# A nanobody against the ribosomal silencing factor RsfS

An aspartate sits on a strand amid largely hydrophobic side chains, the most distinctive residue of this site on RsfS from Spirochaetota. Every structure and binding effect described here is computed rather than measured.

Target sequence: MEKTVSLRDAAVQLGKLVQDHKGVDVVVLDVTGRNSWADYFVIATVTSGAHSRGLQKNIYEQLKALDLEIHPARRKLPDGDEWTLIDLGPVIVHLMTPMARGFYDLEKLWFGAPNLLAE

Starting nanobody: QVQLQESGGGSVQAGGSLKLSCAASGRTFSTYAIGWFRQAPGQDREFVATITSVDQTYYADSVKGRFTISRDNAKNTGYLQMNSLKPEDTAVYYCAADEYGFPVPPGVYDYWGQGTQVTVSS

Predicted structure:
């Protein structure tokens, strides 16, 4: 019998992976039904560009195991070590410096969304 | 495919007001987020304001209280009302749109206008 990784479980596991690799203040927000594009946000603070790039590598290495993939139609990365967005389709990852995270305050946009890591 | 065209720029004296428009064509973009950015000569492009697909708004500290972003989905148009303008607001203003409907890094915005000049003289 094939084991199915739910999207919710994949998002939670991804958040835990980011915590394990020293992401700070990691949240996994369930925004299902609150916008037309994504179901889960993984938001974390990173301490440097090198930390962000290392986290990205670890995330990419785990995508297949989580039954996720980078959205094929979309990845235009200029740089900015301040704020990296990784589009995994229904899961969006935000890696942000403390300054960028405070400035954009993305969690406030989703006020009331459950944080699946706060349980 | 969305095309964005800014209008409403021009020259004003300090303390004056201007209203910029960002007209979208090609498809309805009510589910998009609209952002305004500006760039003065010799400087990096700077975030000004964003309005989400559900009308939540965000402003750079330098413009908060003076600028108001809005949208009219029936006209497929975003707006930036700029009051109490200062010489340091002088820049080319760009509108941008993203299909996510929420704020994103500048390099992630899908569509950009060509820009409109705003000049504020002292």
């Amino acid at each position: 019998m094939e084991k199915t990784v739910s999207l919710r479980d994949a998002a939670v596991q991804l958040g835990k992976l980011v915590q394990d690799h020293k992401g700070v203040d990691v949240v996994v927000l369930d925004v299902t039904g609150r916008n037309s594009w994504a179901d889960y946000f993984v938001i974390a603070t990173v301490t440097s560009g090198a930390h962000s790039r290392g986290l990205q590598k670890n995330i990419y290495e785990q995508l297949k195991a989580l039954d996720l993939e980078i959205h094929p139609a979309r990845r235009k990365l200029p740089d900015g070590d301040e704020w990296t967005l990784i589009d995994l389709g229904p899961v969006i990852v935000h890696l942000m410096t403390p300054m960028a995270r405070g400035f954009y305050d993305l969690e406030k946009l989703w006020f009331g969304a459950p944080n699946l890591l706060a349980e | 495919q969305v095309q964005l065209q800014e209008s409403g720029g021009g020259s004003v004296q300090a303390g004056g007001s201007l209203k910029l428009s960002c007209a979208a064509s090609g498809r309805t973009f009510s589910t998009y987020a609209i952002g305004w950015f500006r760039q003065a000569p010799g400087q990096d492009r700077e975030f000004v304001a964003t309005i989400t697909s559900v009308d939540q708004t965000y402003y750079a500290d330098s413009v908060k209280g003076r600028f108001t972003i809005s949208r009219d989905n029936a006209k497929n148009t975003g707006y930036l009302q700029m009051n109490s303008l200062k010489p340091e607001d002088t820049a080319v203003y760009y509108c941008a749109a993203d299909e996510y409907g929420f704020p994103v890094p500048p390099g992630v915005y899908d569509y950009w206008g060509q820009g409109t000049q705003v000049t504020v003289s002292s």

Numbering is sequential along each chain, with no antibody scheme. Initially, the binder's CDR3 loop covers the target's strands and nearby residues, including that aspartate, Asp87, while CDR2 and framework Phe47 meet a helical patch. Each mutant is made from, and compared with, the current lead: the best design so far.

## Around the CDR loops

Can I order p.Phe29Ile, p.Gln56Asn, p.Pro106Glu and p.Val108Ala together without worrying about losing binding?

Result: No, predicted binding drops sharply. In the starting binder, Gln56 rests on target Leu109 and Val108 on target Leu85, while Phe29 and Pro106 make no lasting contact. The mutant cannot be placed reliably on the target, and no single swap can be blamed.

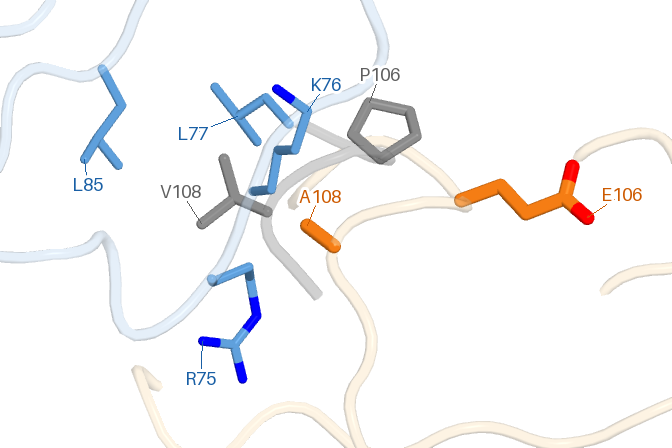
Swaps p.Val108Ala and p.Pro106Glu near target Lys76, Leu77 and Leu85, with old side chains gray, new ones orange and target residues blue. In every panel, a dashed line is a polar contact in that particular model; only those that persist from model to model count as bonds in the text.

With p.Thr52Ser, p.Tyr58Ile, p.Val104Leu and p.Pro105Ile, would the binder hold on more firmly?

Result: No, far less firmly, by prediction. In the current lead's CDR2, Thr52 grazes target Leu109 and Tyr58 lies against target Tyr104. In CDR3, Val104 and Pro105 cover target Leu85, with the proline also reaching Trp83. Both patches change at once, and no dependable binding arrangement emerges.

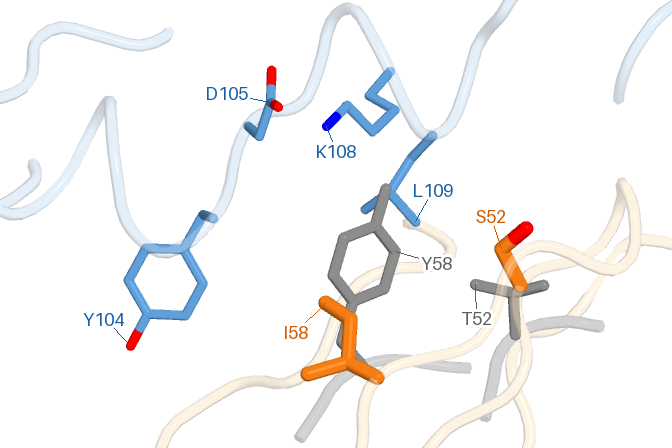
Swaps p.Tyr58Ile and p.Thr52Ser near target Tyr104 and Leu109.

## CDR2 and the helical patch

Is p.Tyr59Ile tolerated without loss of affinity?

Result: Yes, and predicted affinity even improves, so Ile59 is carried forward. Binder Tyr59 has no stable contact, and isoleucine only brushes target Phe103. Farther away, the backbone of binder Gly107 gains a hydrogen bond to target Asp79, and binder Val108 meets target Lys76, suggesting an indirect benefit through how CDR3 sits.

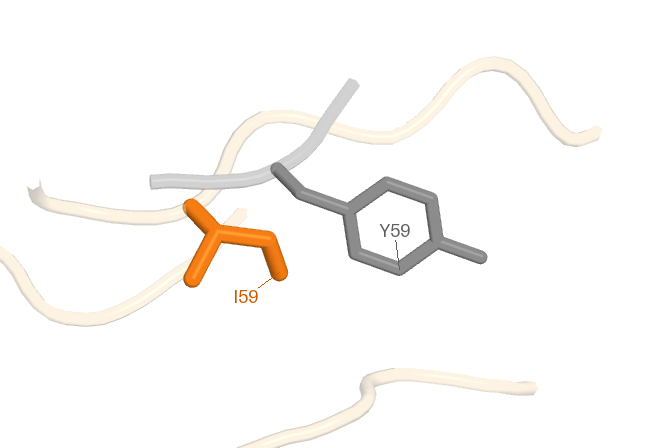
Swap p.Tyr59Ile, with no target residue near enough to draw.

Does p.Gln56His tend to improve or spoil binding?

Result: It is predicted to do neither, and the current lead stays. Histidine leans on target Leu109 as glutamine does, so either seems adequate there. A new salt bridge between binder Glu99 and target Arg74 brings no evident advantage.

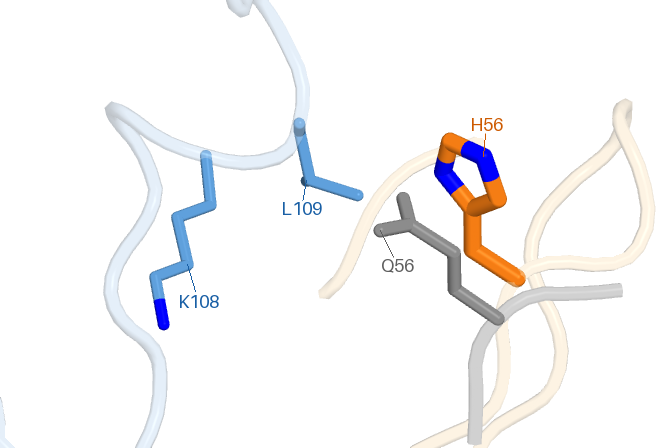
Swap p.Gln56His beside target Lys108 and Leu109.

## CDR3 over the target's strands

Can I order p.Asp98Asn with p.Val108Ser without losing binding?

Result: Yes, binding is expected to improve, and both swaps join the current lead. Binder position 98 has no persistent contact either way. Binder Val108 presses on target Lys76 and Leu85, whereas the smaller, polar serine only skims Arg74 and Leu85. Binder Asp110 also loses its salt bridge to target Lys76. These contacts do not explain the gain.

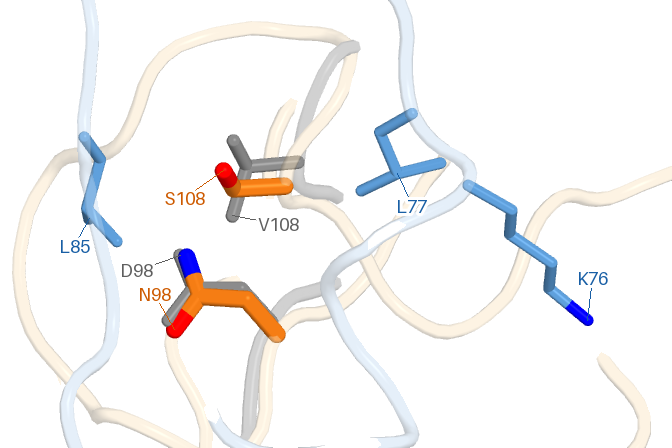
Swaps p.Val108Ser and p.Asp98Asn with target Lys76, Leu77 and Leu85.

Would p.Val104Leu and p.Pro105Ile, on their own, give a firmer hold?

Result: No, the modelled hold is far weaker, with no trustworthy placement. In the current lead, Val104 sits on target Leu85, and Pro105 on target Trp83, Thr84 and Leu85. This pair of swaps is therefore damaging without the earlier CDR2 changes. Both new side chains are hydrophobic, so shape or backbone geometry probably matters here.

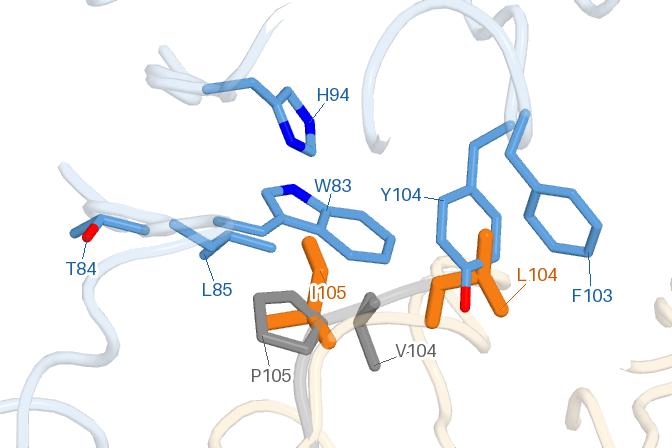
Swaps p.Pro105Ile and p.Val104Leu, laid onto the earlier pose, near target Trp83, Thr84 and Leu85.

Are p.Ile59Leu and p.Pro105Met tolerated together?

Result: No, much predicted affinity is lost, and the binder's position becomes uncertain. Binder Ile59 only grazes target Phe103, while Pro105 lies along the target strand from Trp83 to Leu85. Trading that rigid ring for flexible methionine is the likelier cause, though the swaps are not separated.

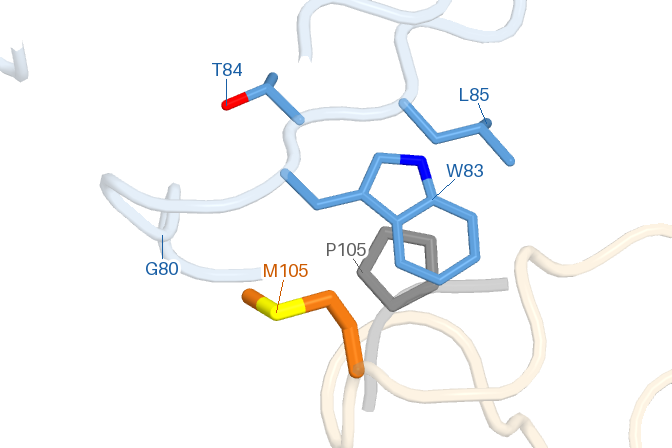
Swap p.Pro105Met, laid onto the earlier pose, near target Trp83, Thr84 and Leu85.

## The surface around target Trp37 and Asp87

Does p.Tyr100Ile improve or spoil binding?

Result: It spoils predicted binding. Tyr100, in the binder's CDR3, contacts target Trp37, Arg74, Leu85, Asp87 and Ile92, and hydrogen-bonds to Asp87. Isoleucine, shorter and without a hydroxyl, keeps only Trp37. New contact between binder Pro103 and target Trp83 does not make up the difference.

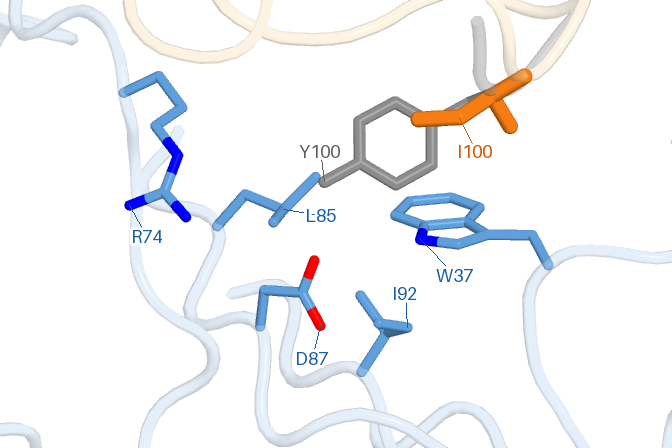
Swap p.Tyr100Ile among target Trp37, Arg74, Asp87 and Ile92.

Can I order p.Tyr100Gln without worrying about binding?

Result: No, binding is expected to drop. Glutamine can form hydrogen bonds, yet it too retains only target Trp37, while binder Pro103 again picks up target Trp83. Polarity alone apparently cannot replace the reach and flat surface of tyrosine.

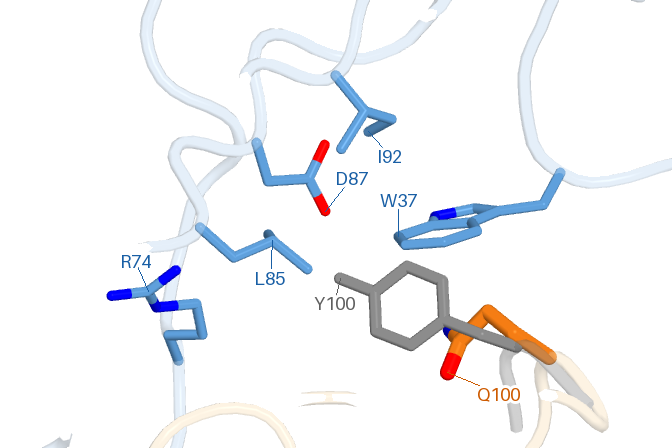
Swap p.Tyr100Gln among target Trp37, Arg74, Asp87 and Ile92.

With p.Tyr100Val, would the binder grip more firmly?

Result: No, the computed grip is weaker. Small, branched valine touches just target Trp37, and binder Pro103 loses contact with target Leu109. As with isoleucine, a compact aliphatic group seems unable to span this surface.

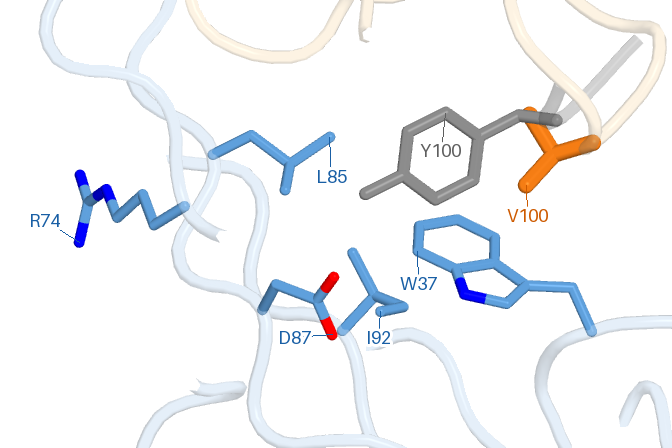
Swap p.Tyr100Val among target Trp37, Leu85, Asp87 and Ile92.

## Along CDR3 and into CDR2

Is p.Val104Ala with p.Pro105Thr tolerated without loss of affinity?

Result: No, predicted affinity falls steeply, and no reliable complex emerges. Alanine offers less surface than binder Val104 for covering target Leu85, and threonine lacks the ring that binder Pro105 lays against the strand. Smaller or more polar replacements thus fail much as the bulkier pair does.

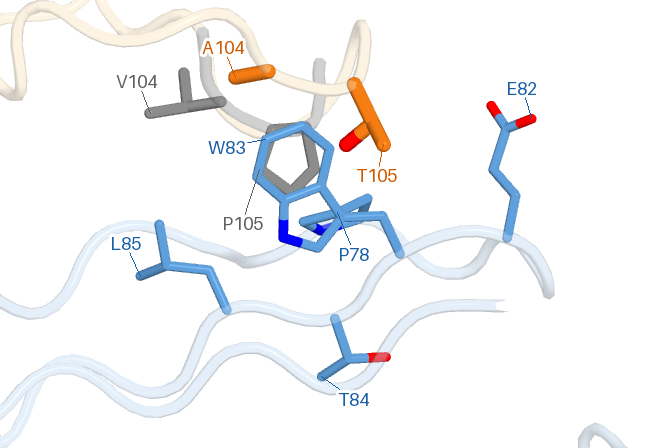
Swaps p.Pro105Thr and p.Val104Ala near target Trp83, Thr84 and Leu85.

Do p.Tyr100His and p.Phe102Leu together improve or spoil binding?

Result: Seemingly neither, by prediction, so they are not kept. Binder His100 gives up tyrosine's wider contacts, including target Asp87, but both rests on and hydrogen-bonds to target Trp37. Binder Leu102 keeps phenylalanine's contacts with target Trp37 and Trp110 but loses Phe41, and binder Val104 gains target Trp37. Closer engagement of that tryptophan may offset the losses, though neither swap is isolated.

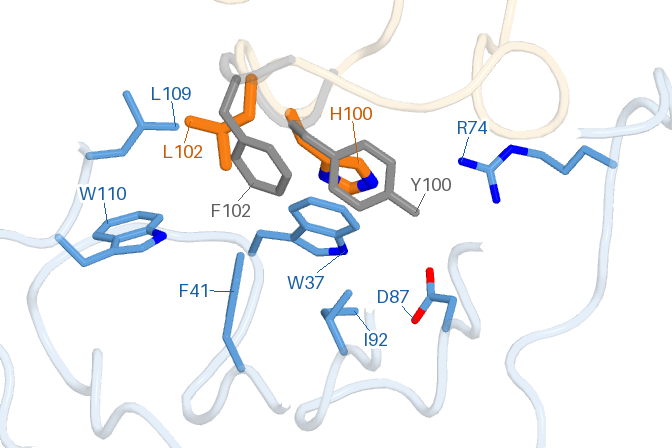
Swaps p.Tyr100His and p.Phe102Leu with target Trp37, Phe41, Asp87 and Trp110.

Can I order p.Gln56Trp, p.Tyr100Trp, p.Pro103Phe and p.Asp110Gln without losing binding?

Result: No, computed binding drops greatly, leaving no credible placement. In the current lead, Gln56 skims target Leu109, Tyr100 bonds to target Asp87, Pro103 fits against target Tyr104 and Leu109, and Asp110 forms a salt bridge with target Arg74. Larger rings could crowd the interface, and glutamine removes a charge, but their shares of the loss are unknown.

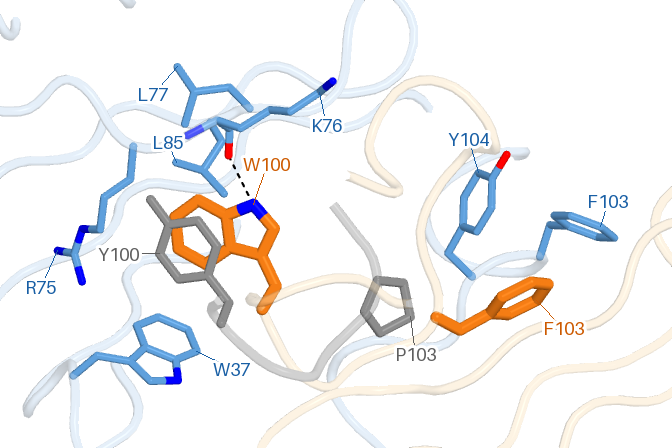
Swaps p.Tyr100Trp and p.Pro103Phe with target Trp37, Leu85, Phe103 and Tyr104.

## The rim and middle of the interface

Would p.Gly107Gln make the binder hold on more firmly?

Result: Yes, the predicted hold is firmer, and Gln107 enters the current lead. Glycine at this CDR3 position scarcely reaches target Leu77, whereas glutamine settles against both Leu77 and Asp79. A long, polar side chain plausibly suits this target loop, which mixes hydrophobic and charged groups.

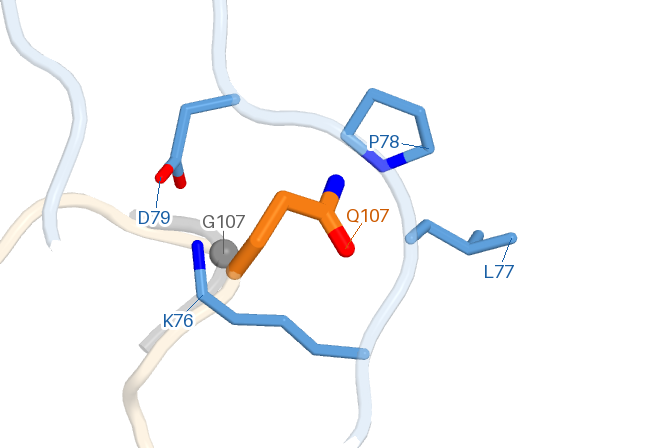
Swap p.Gly107Gln beside target Leu77, Pro78 and Asp79.

Are p.Phe29Ile, p.Tyr32Phe, p.Val54Gly and p.Gln56His tolerated together?

Result: Yes, and modelled affinity improves, so all are kept. Binder positions 29 and 32 in CDR1 and 54 in CDR2 have no sustained target contact before or after. Binder His56 lies against target Leu109, which Gln56 only brushes. However, that swap alone makes no clear difference in an earlier lead, so the credit stays with the combination.

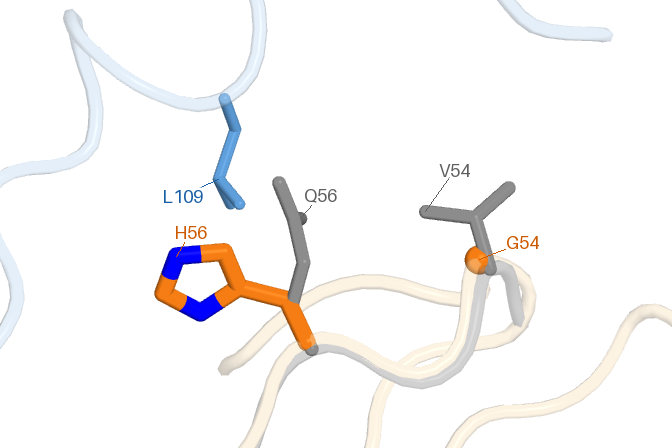
Swaps p.Gln56His and p.Val54Gly near target Leu109.

Does p.Pro105Tyr tend to improve or spoil binding?

Result: It severely spoils predicted binding, and the mutant cannot be positioned with confidence. Binder Pro105 nestles against target Asp79, Trp83 and Leu85, and here its replacement alone causes the loss. Since mutants carrying isoleucine, methionine or threonine there also fare badly, proline probably supplies both a compact fit and a backbone constraint.

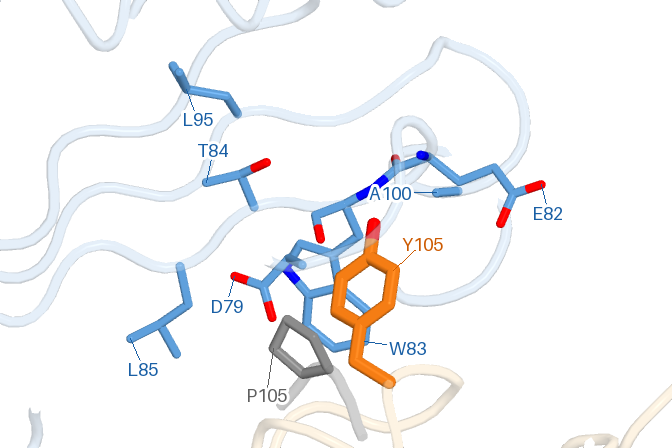
Swap p.Pro105Tyr, laid onto the earlier pose, near target Asp79, Trp83 and Leu85.

## The whole interface

The best design carries p.Phe29Ile, p.Tyr32Phe, p.Val54Gly, p.Gln56His, p.Tyr59Ile, p.Asp98Asn, p.Gly107Gln and p.Val108Ser. It is predicted to bind far better than the start, with a confidently modelled interface.

Final nanobody: QVQLQESGGGSVQAGGSLKLSCAASGRTISTFAIGWFRQAPGQDREFVATITSGDHTYIADSVKGRFTISRDNAKNTGYLQMNSLKPEDTAVYYCAANEYGFPVPPQSYDYWGQGTQVTVSS

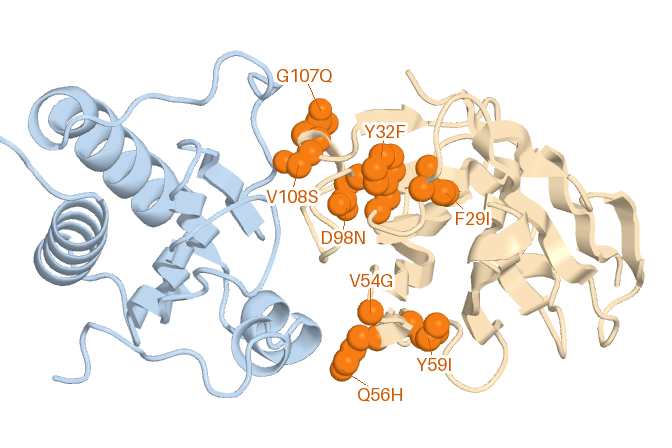
The final complex, target pale blue and binder pale orange, with side chains that differ from the start as orange spheres.

For this target, the predictions favor a compact hydrophobic CDR3 core: Pro105 and Val104 over target Leu85, with Pro103 reaching from target Trp83 to the helical patch. They favor binder Tyr100, whose ring meets target Trp37 and Ile92 and which, in the final design, hydrogen-bonds to target Arg74 and Asp87. Binder Phe102 covers target Phe41 and Trp110, although His100 with Leu102 is a comparable pairing.

Around that core, the favored binder sets aromatic Phe47 and Tyr58 on target Phe103, with Tyr58 also bonding to the backbone of target Tyr104. Its His56 meets target Leu109, its Gln107 reaches target Leu77 and Asp79, and its acidic Asp110 pairs with target Arg74.

The predictions argue against replacing binder Pro105, putting aliphatic residues or glutamine at position 100, or adding several bulky rings while removing the Asp110 charge. The predicted gains come from the rim and from positions with little direct contact, with the core left intact.